Editing an antibody against a predicted adenylate cyclase

The target is a predicted adenylate cyclase from Methanobacteriales, or possibly one domain of it: MIEVEVKAKISSGDEVSERIISLGGRHVSDEEQTDIYFNAPHRDFAETDEALRIRKTGERTFITYKGPKIDDRSKTRKELEVEVADAETAAGILESLGFRRVRDVLKERRTYSLEDFTISIDTVRGLGTYLEIERDLPDGSDYGDALSEIFELYRKLGVSEGFERKSYLELLEAEAE

The starting antibody Fv, with VH and VL each numbered sequentially: VH: EVQLVESGGGLVQPGGSLRLSCAASGFTLRNAAIHWVRQAPGKGLEWVGLINPSLGQTIYDPKFQDRATISADNSKNTAYLQMNSLRAEDTAVYYCARLTDYGFDYWGQGTLVTVSS VL: DIQMTQSPSSLSASVGDRVTITCRASRDIIEFLNWYQQKPGKAPKVLIYYADSLYEGVPSRFSGSGSGTDYTLTISSLQPEDFATYYCLQGLNNSRTFGQGTKVEIK

Computed backbone of the complex, before any changes:
């Protein structure tokens, strides 16, 4: 399955949440996510467009590797992800191999389901509020129609601008300058 | 430094075959999408196809689908374009390019394929 | 397949002229359109991505605009180094489609 995802900065998560519900969307979950990002000792992930993180979400912890973006239309990347029992031990393993922590991304995520769409409202520490709409497609699918449908849903939610292709990590790094 | 270097061009008779190489450096090919674009002498750019090894995806423009095969060898960090049943109209410079958020901002210098008897 | 119709196919202009090149897509491509410059014997270089965003290092005299099916590249004051061939490229589909190209020649 391939995820097709579009992100936009928004001014009010509560207004968008109300519109999601009025369109027949259903609330799925609220979670706090702490993402601890690492850089490699032998290459610079900012230059290679890679990412390595430990994510704590609820009571669960994951290690995720993301390869370079392979599509300029959506945030599609190769992902390898595994659940681990302990975030501090996992971080210690990576640090012992020479990986360095570079930044944490902290956010509160409200997730909604509407038809085939997953809709997330993120309040990201240091950045503000963002809306992400995504849809899964079979491997080998052409994404053009799915993108058109996602942008139409943005219009129905009252969002016509603020579309963002940078990750939260990239946005936080840009503001630190 | 990200670099792409094409090779394997040359003179080929009609009906023949060629295998072009795109050697990548500065990134891991397995985690990237590589596109092939060609340009006949004095003509415009024409998209041929792509390989995305991490998704197991190869996509071709329909006009090449019967005669082209794009593949990758991750151990050599190299992508390939195999062209079969070559015709005079396949005479072109063949480029490989990496797709990023900015479109194709990493291109090789191209390799010339000439199909002539 | 999405077809791209680029016009004009060629134009002659003088240094300092304002130059406008257009691309029309056969369907709404939601600003998934890039512009490329190519000089003889060289690989293309990206100028504009996502319809109106200027690639790093590209002079500010280049600008992109448009939405839906109609897109425009503008060179506000043509310079000697701008005599080249320009291509639009749609990126909505997995397959990509270039416009036919516009050759900008010195008058």
């Amino acid at each position: 399955m391939i995820e097709v995802e579009v992100k936009a900065k928004i001014s009010s998560g509560d207004e968008v949440s109300e519109r999601i519900i009025s369109l027949g969307g259903r609330h799925v979950s609220d979670e706090e996510q702490t993402d601890i990002y690492f850089n490699a000792p032998h290459r610079d992930f900012a230059e290679t467009d890679e990412a390595l993180r430990i994510r704590k979400t609820g009571e669960r912890t994951f290690i995720t590797y993301k390869g370079p973006k392979i599509d300029d239309r959506s945030k599609t990347r190769k992902e390898l992800e595994v659940e681990v029992a302990d975030a501090e031990t996992a971080a210690g393993i990576l640090e012992s191999l020479g990986f360095r922590r570079v930044r944490d991304v902290l956010k509160e995520r409200r997730t909604y389901s509407l038809e085939d769409f997953t809709i997330s409202i993120d309040t990201v520490r240091g950045l503000g509020t963002y809306l992400e709409i995504e849809r899964d497609l079979p491997d080998g699918s052409d994404y053009g129609d799915a993108l058109s449908e996602i942008f139409e849903l943005y219009r129905k939610l009252g969002v016509s601008e603020g579309f963002e292709r940078k990750s939260y990590l990239e946005l936080l790094e840009a503001e630190a300058e | 430094e990200v670099q792409l270097v094409e090779s394997g061009g040359g003179l080929v008779q009609p009906g023949g075959s060629l295998r072009l190489s795109c050697a990548a450096s500065g990134f891991t090919l397995r985690n990237a999408a590589i596109h092939w674009v060609r340009q006949a002498p004095g003509k415009g750019l024409e998209w041929v196809g792509l390989i995305n090894p991490s998704l197991g995806q190869t996509i071709y423009d329909p006009k090449f689908q019967d005669r082209a095969t794009i593949s990758a060898d991750n151990s050599k960090n190299t992508a390939y374009l195999q062209m079969n049943s070559l015709r005079a109209e396949d005479t072109a410079v063949y480029y490989c390019a990496r797709l990023t958020d900015y479109g194709f901002d990493y291109w090789g210098q191209g390799t010339l394929v000439t199909v002539s008897s | 397949d999405i077809q791209m119709t680029q016009s004009p196919s060629s134009l002659s202009a003088s240094v300092g002229d304002r130059v406008t090149i257009t691309c029309r897509a056969s369907r709404d491509i939601i600003e998934f359109l890039n512009w490329y410059q190519q000089k003889p014997g060289k690989a293309p270089k990206v100028l504009i991505y996502y319809a109106d965003s200027l690639y790093e290092g590209v002079p500010s005299r280049f600008s992109g605009s448009g939405s839906g099916t109609d897109y425009t590249l503008t060179i506000s004051s043509l310079q000697p180094e701008d005599f080249a061939t320009y291509y639009c490229l749609q990126g909505l589909n997995n397959s990509r489609t270039f416009g036919q190209g516009t050759k900008v020649e010195i008058k």

All structures and effects on binding here are computed predictions, not measurements.

Would VH L55V/D101E help or hurt? L55, in CDR-H2, packs against target I2 and I70, and D101, in CDR-H3, forms a salt bridge with target K69. Neither, the prediction says, so the starting design remains the parent. V55 keeps only I70, while E101 preserves the bridge but comes near the target's like-charged D49.

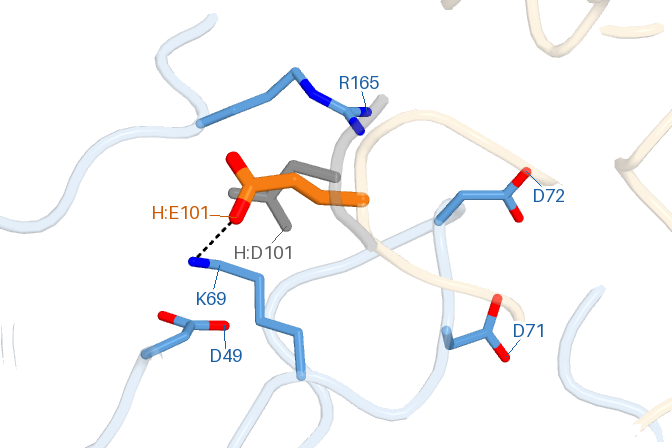
VH D101E near target D49 and K69, with the old side chain gray, the new one orange and target residues blue. These views use one predicted model apiece and draw its polar contacts as dashes; a bond that most other predictions lack is treated as absent in the text.

Should VH R30K with VL Y50W bind worse than the parent? R30, in CDR-H1, lies near the target's positive K78, and Y50, in CDR-L2, rests on target R165. Yes, it is predicted to bind worse. K30 has no steady contact, and VH S54 loses target K78. W50 adds target R73, F163 and E164, so the new contacts do not explain the decline.

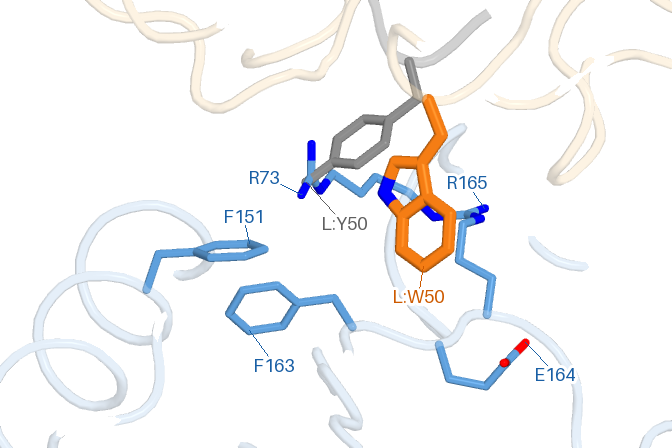
VL Y50W with target R73, F163, E164 and R165.

Would VH N52L with VL I30V make the complex more or less stable? N52, in CDR-H2, grazes target I70, and I30, in CDR-L1, lies against target S148 and F151. Much less stable, by prediction, with no reliable pose. Valine may cover that helical surface too sparsely, though leucine could also be responsible.

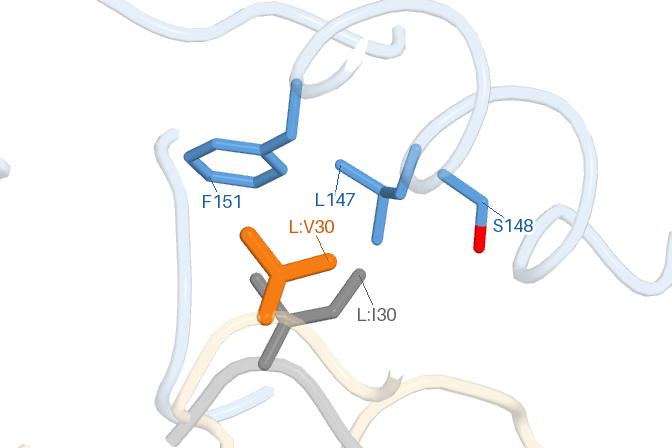
VL I30V with target L147, S148 and F151.

Does VH D101G with VL Y50R hold on more tightly? These replace the partners of target K69 and R165. Seemingly not; its predicted grip loosens greatly and its placement is uncertain. Glycine cannot form a salt bridge, and arginine would face another arginine, so either edit could hurt.

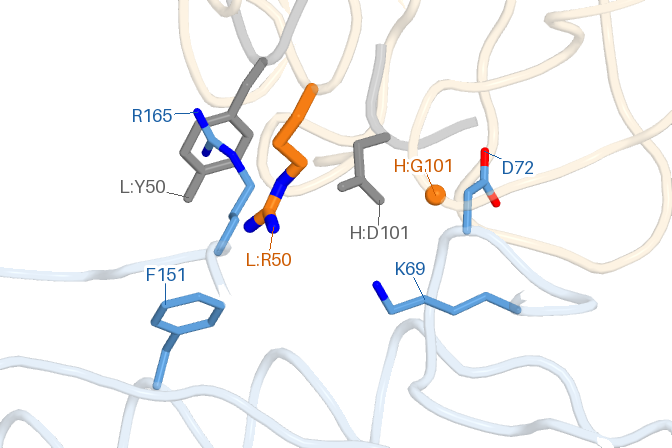
VH D101G and VL Y50R with target K69 and R165.

Would VH D101P with VL L92F lose grip? D101 pairs with target K69, while L92, in CDR-L3, packs against target G144 and L147 and hydrogen-bonds through its backbone to R73. Yes, the modelled grip is far weaker, and no dependable pose emerges. Proline may distort CDR-H3, or phenylalanine may crowd the target helix.

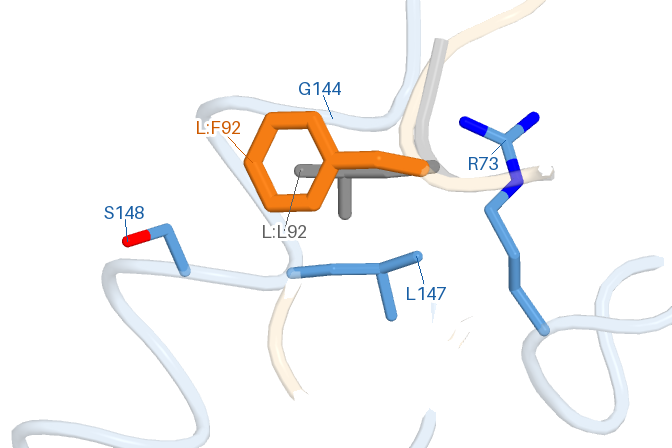
VL L92F with target R73, G144 and L147.

Up, down or flat: where does VH A33W with VL G91W send binding? A33, in CDR-H1, contacts target I70, and G91, in CDR-L3, just brushes target D72 and R73. Sharply down, the model suggests, with no settled pose. Two tryptophans in place of tiny residues probably leave too little room for this target loop.

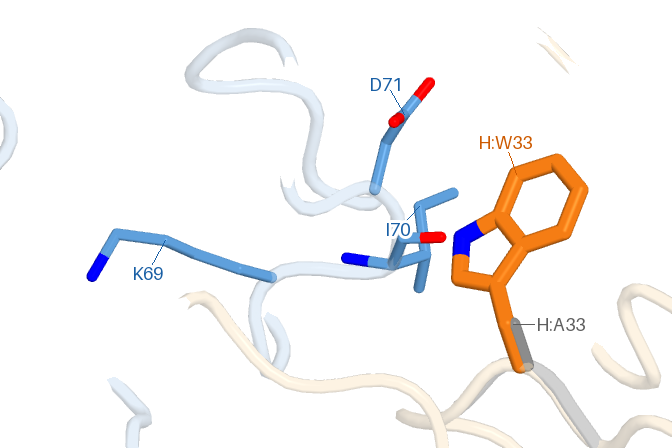
VH A33W, overlaid on the parent's pose, with target K69, I70 and D71.

Would VH G103E with VL F32M help or hurt? G103, in CDR-H3, skims target D72, and F32, in CDR-L1, packs against target R73, L147 and F151. It is predicted to hurt badly, leaving the pose unresolved. Glutamate may repel D72, and methionine gives up a flat ring that probably suits those three neighbours.

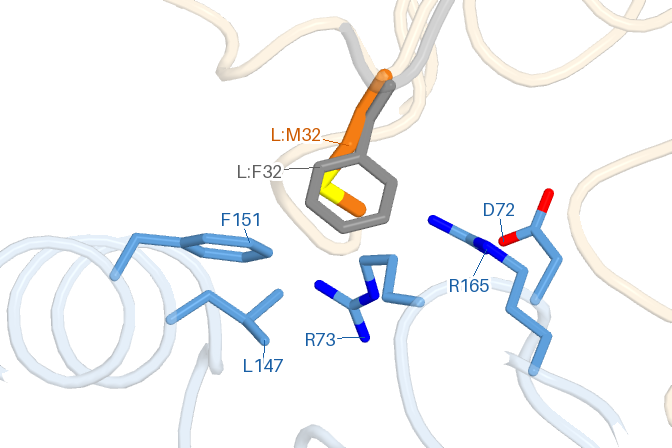
VL F32M, overlaid on the parent's pose, with target R73, L147 and F151.

Should VH L55Q with VL R96N bind worse than the parent? L55 touches target I2 and I70, while R96, in CDR-L3, forms salt bridges with target D71 and D72. Yes, far worse in the prediction, with no trustworthy pose. Losing the charge that pairs with both aspartates is the likelier cause, although this step cannot separate the edits.

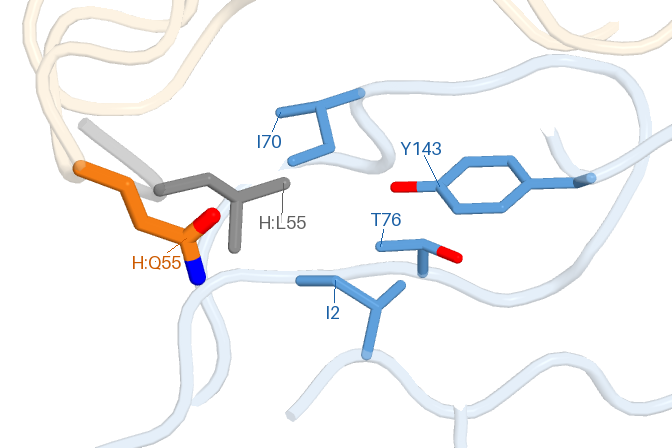
VH L55Q, overlaid on the parent's pose, with target I2 and I70.

Would VH N31I with VL Y50N give a more or less stable complex? N31, in CDR-H1, hydrogen-bonds to target Y65 and touches P68, while Y50 lies against target R165. Less stable, as modelled, and the pose is doubtful. Isoleucine has no side-chain hydrogen bond to offer, and asparagine presents less surface to R165; either may matter.

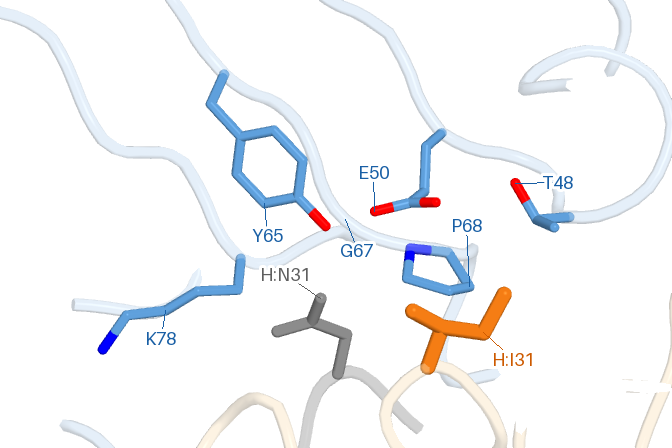
VH N31I with target Y65 and P68.

Does VH D101K with VL F32Y hold on more tightly? D101 pairs with target K69, and F32 contacts target R73, L147 and F151. Seemingly yes: predicted binding improves, and this becomes the parent. K101 still packs against K69 but now forms salt bridges with target D49 and E170, suggesting that these acids can reward a charge reversal. Y32 keeps the ring's contacts and adds a hydrogen bond to the R73 backbone. Either edit may supply the gain.

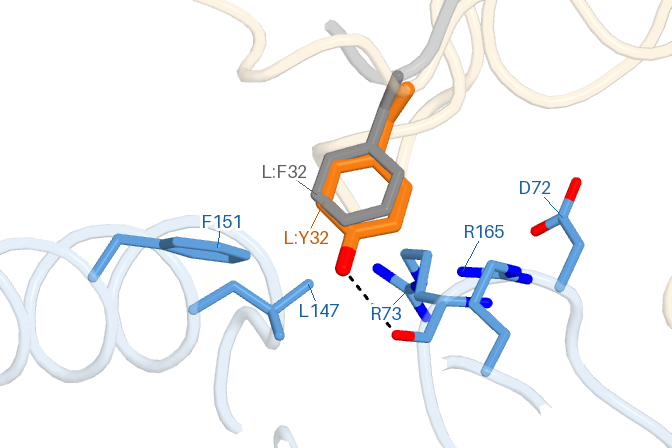
VL F32Y with target R73, L147 and F151.

Would VL N93S/N94D lose grip? Both CDR-L3 asparagines touch target D142 and hydrogen-bond to R73, and N94 also bonds to the target's S141 backbone. No, the predicted grip tightens, and both edits pass into the parent. S93 hydrogen-bonds to D142, while D94 forms a salt bridge with R73 and bonds to the target's Y143 backbone. The new charge pair plausibly outweighs having acidic D142 nearby. Elsewhere, VL N34 gains a hydrogen bond to target D72, and VH A33 leaves I70.

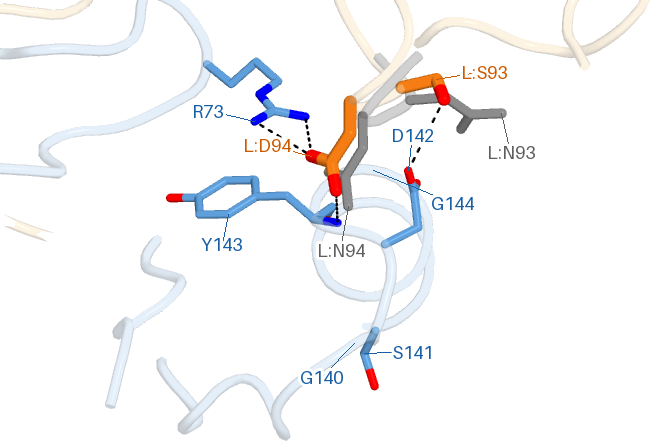
VL N93S/N94D with target R73, S141, D142 and Y143.

Does VH T100N with VL D94V send binding up, down or nowhere? T100, in CDR-H3, lightly touches target K69, D71 and D72, and D94 pairs with target R73. Steeply down, by prediction, without a credible pose. Valine cannot keep the salt bridge, a likely cost, though T100N may contribute.

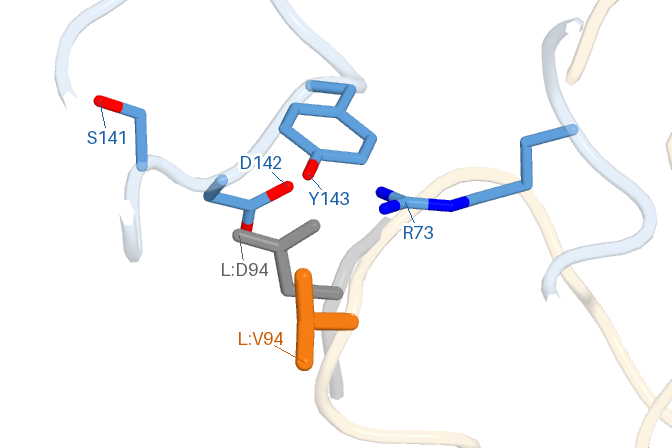
VL D94V with target R73 and D142.

Would VL Y50N/G91D help or hurt? Y50 covers target R165, and G91 sits at the edge of target D72 and R73. It is expected to hurt greatly, and the model cannot place the antibody with confidence. Y50N has now appeared in two weaker variants, hinting that the ring matters. Aspartate at VL 91 could also crowd the loop or repel D72.

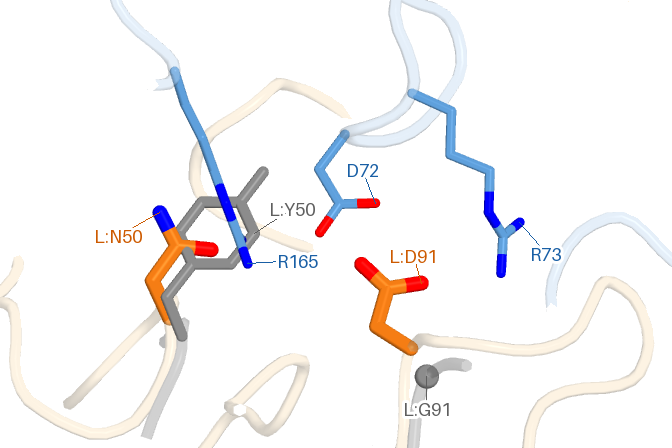
VL Y50N/G91D with target D72, R73 and R165.

Should VH L55D with VL I30Y bind worse than the parent? L55 contacts target I2 and I70, and I30 contacts target S148 and F151. No, it is predicted to bind better and becomes the parent. D55 makes no lasting contact, so the leucine's packing seems dispensable. Y30 retains both helix contacts, and its broad ring may fit F151 better, though neither edit is tested alone. The gain comes despite VL Y32 and S93 losing their hydrogen bonds to the target.

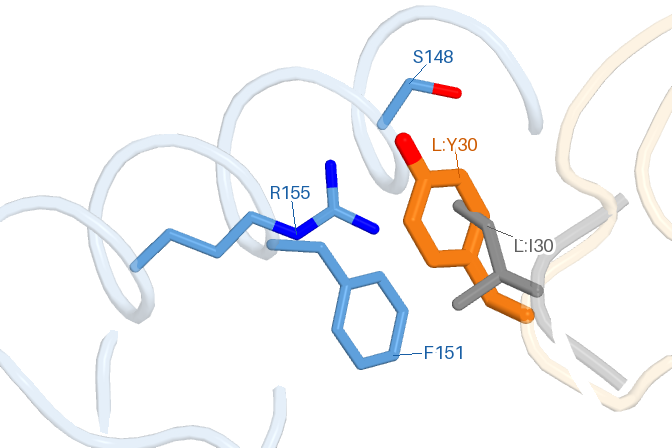
VL I30Y with target S148, F151 and R155.

Would VH N31I/N52I make the complex more or less stable? In this parent, N31 packs against and hydrogen-bonds to target R77, while N52 grazes target I70. About equally stable in the prediction, so the parent stays. I31 touches target P68 instead, and I52 packs against I70. The added nonpolar contact may offset the lost hydrogen bond.

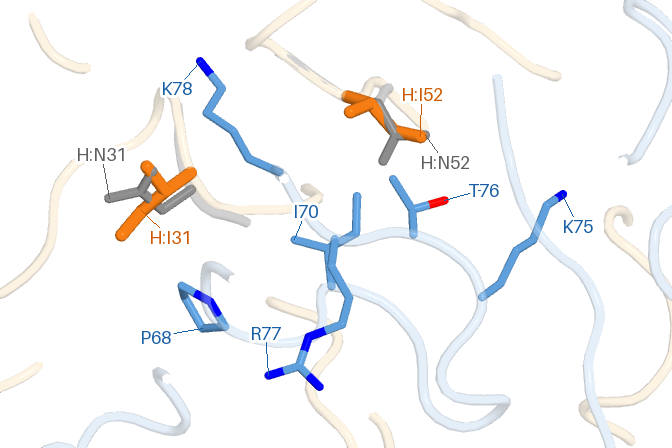
VH N31I/N52I with target P68, I70 and R77.

Does VH S54L/L99Q hold on more tightly? S54, in CDR-H2, rests against target R77, and L99, in CDR-H3, against target D71. Seemingly not; its modelled grip loosens, and the parent stays. L54 only skims target I70, R77 and K78, while Q99 still contacts D71. VH N52 gains packing on I70, but VL N34 loses its hydrogen bond to target D72. That loss and the looser fit at R77 may explain the decline.

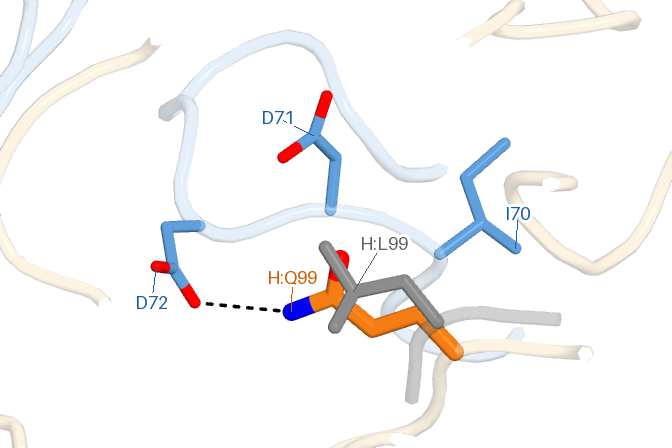
VH L99Q with target I70, D71 and D72.

The best design carries VH L55D/D101K and VL I30Y/F32Y/N93S/N94D. It is predicted to bind far better than the start, with moderate confidence in its interface: VH: EVQLVESGGGLVQPGGSLRLSCAASGFTLRNAAIHWVRQAPGKGLEWVGLINPSDGQTIYDPKFQDRATISADNSKNTAYLQMNSLRAEDTAVYYCARLTKYGFDYWGQGTLVTVSS VL: DIQMTQSPSSLSASVGDRVTITCRASRDIYEYLNWYQQKPGKAPKVLIYYADSLYEGVPSRFSGSGSGTDYTLTISSLQPEDFATYYCLQGLSDSRTFGQGTKVEIK

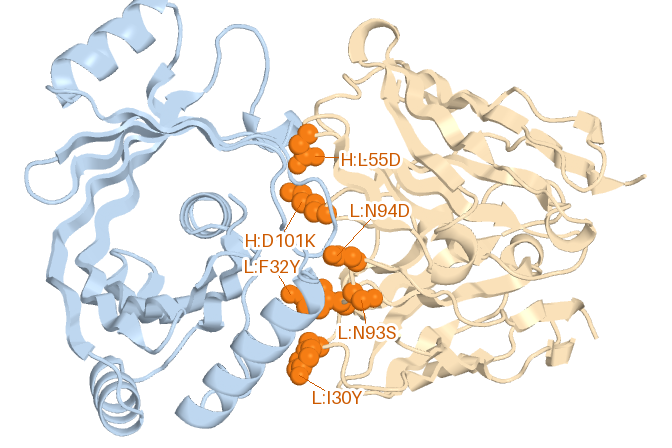
The final complex, with the target pale blue, the binder pale orange and the changed side chains as orange spheres.

What does this target want? The predictions favor charges matched to their local partners: VH K101 for target D49 and E170, VL R96 for D71 and D72, VL D94 for R73, and VL R27 for D145. They favor tyrosines at VL 30 and 32 and leucine at VL 92 against the target helix spanning G144 to F151, with VL Y50 against R165. In support, polar VL N34 meets target D72, VH L99 meets D71, and VH N31 and S54 meet R77. VH 55 need not be hydrophobic.

Because every edit came paired with another, the cautions are tentative. The predictions disfavor bulky or acidic replacements for the small residues facing the target's I70 to R73 loop (VH A33, VH G103 and VL G91), glycine or proline at VH 101, removing the charge at VL 94 or 96, and giving up the rings at VL 32 and 50.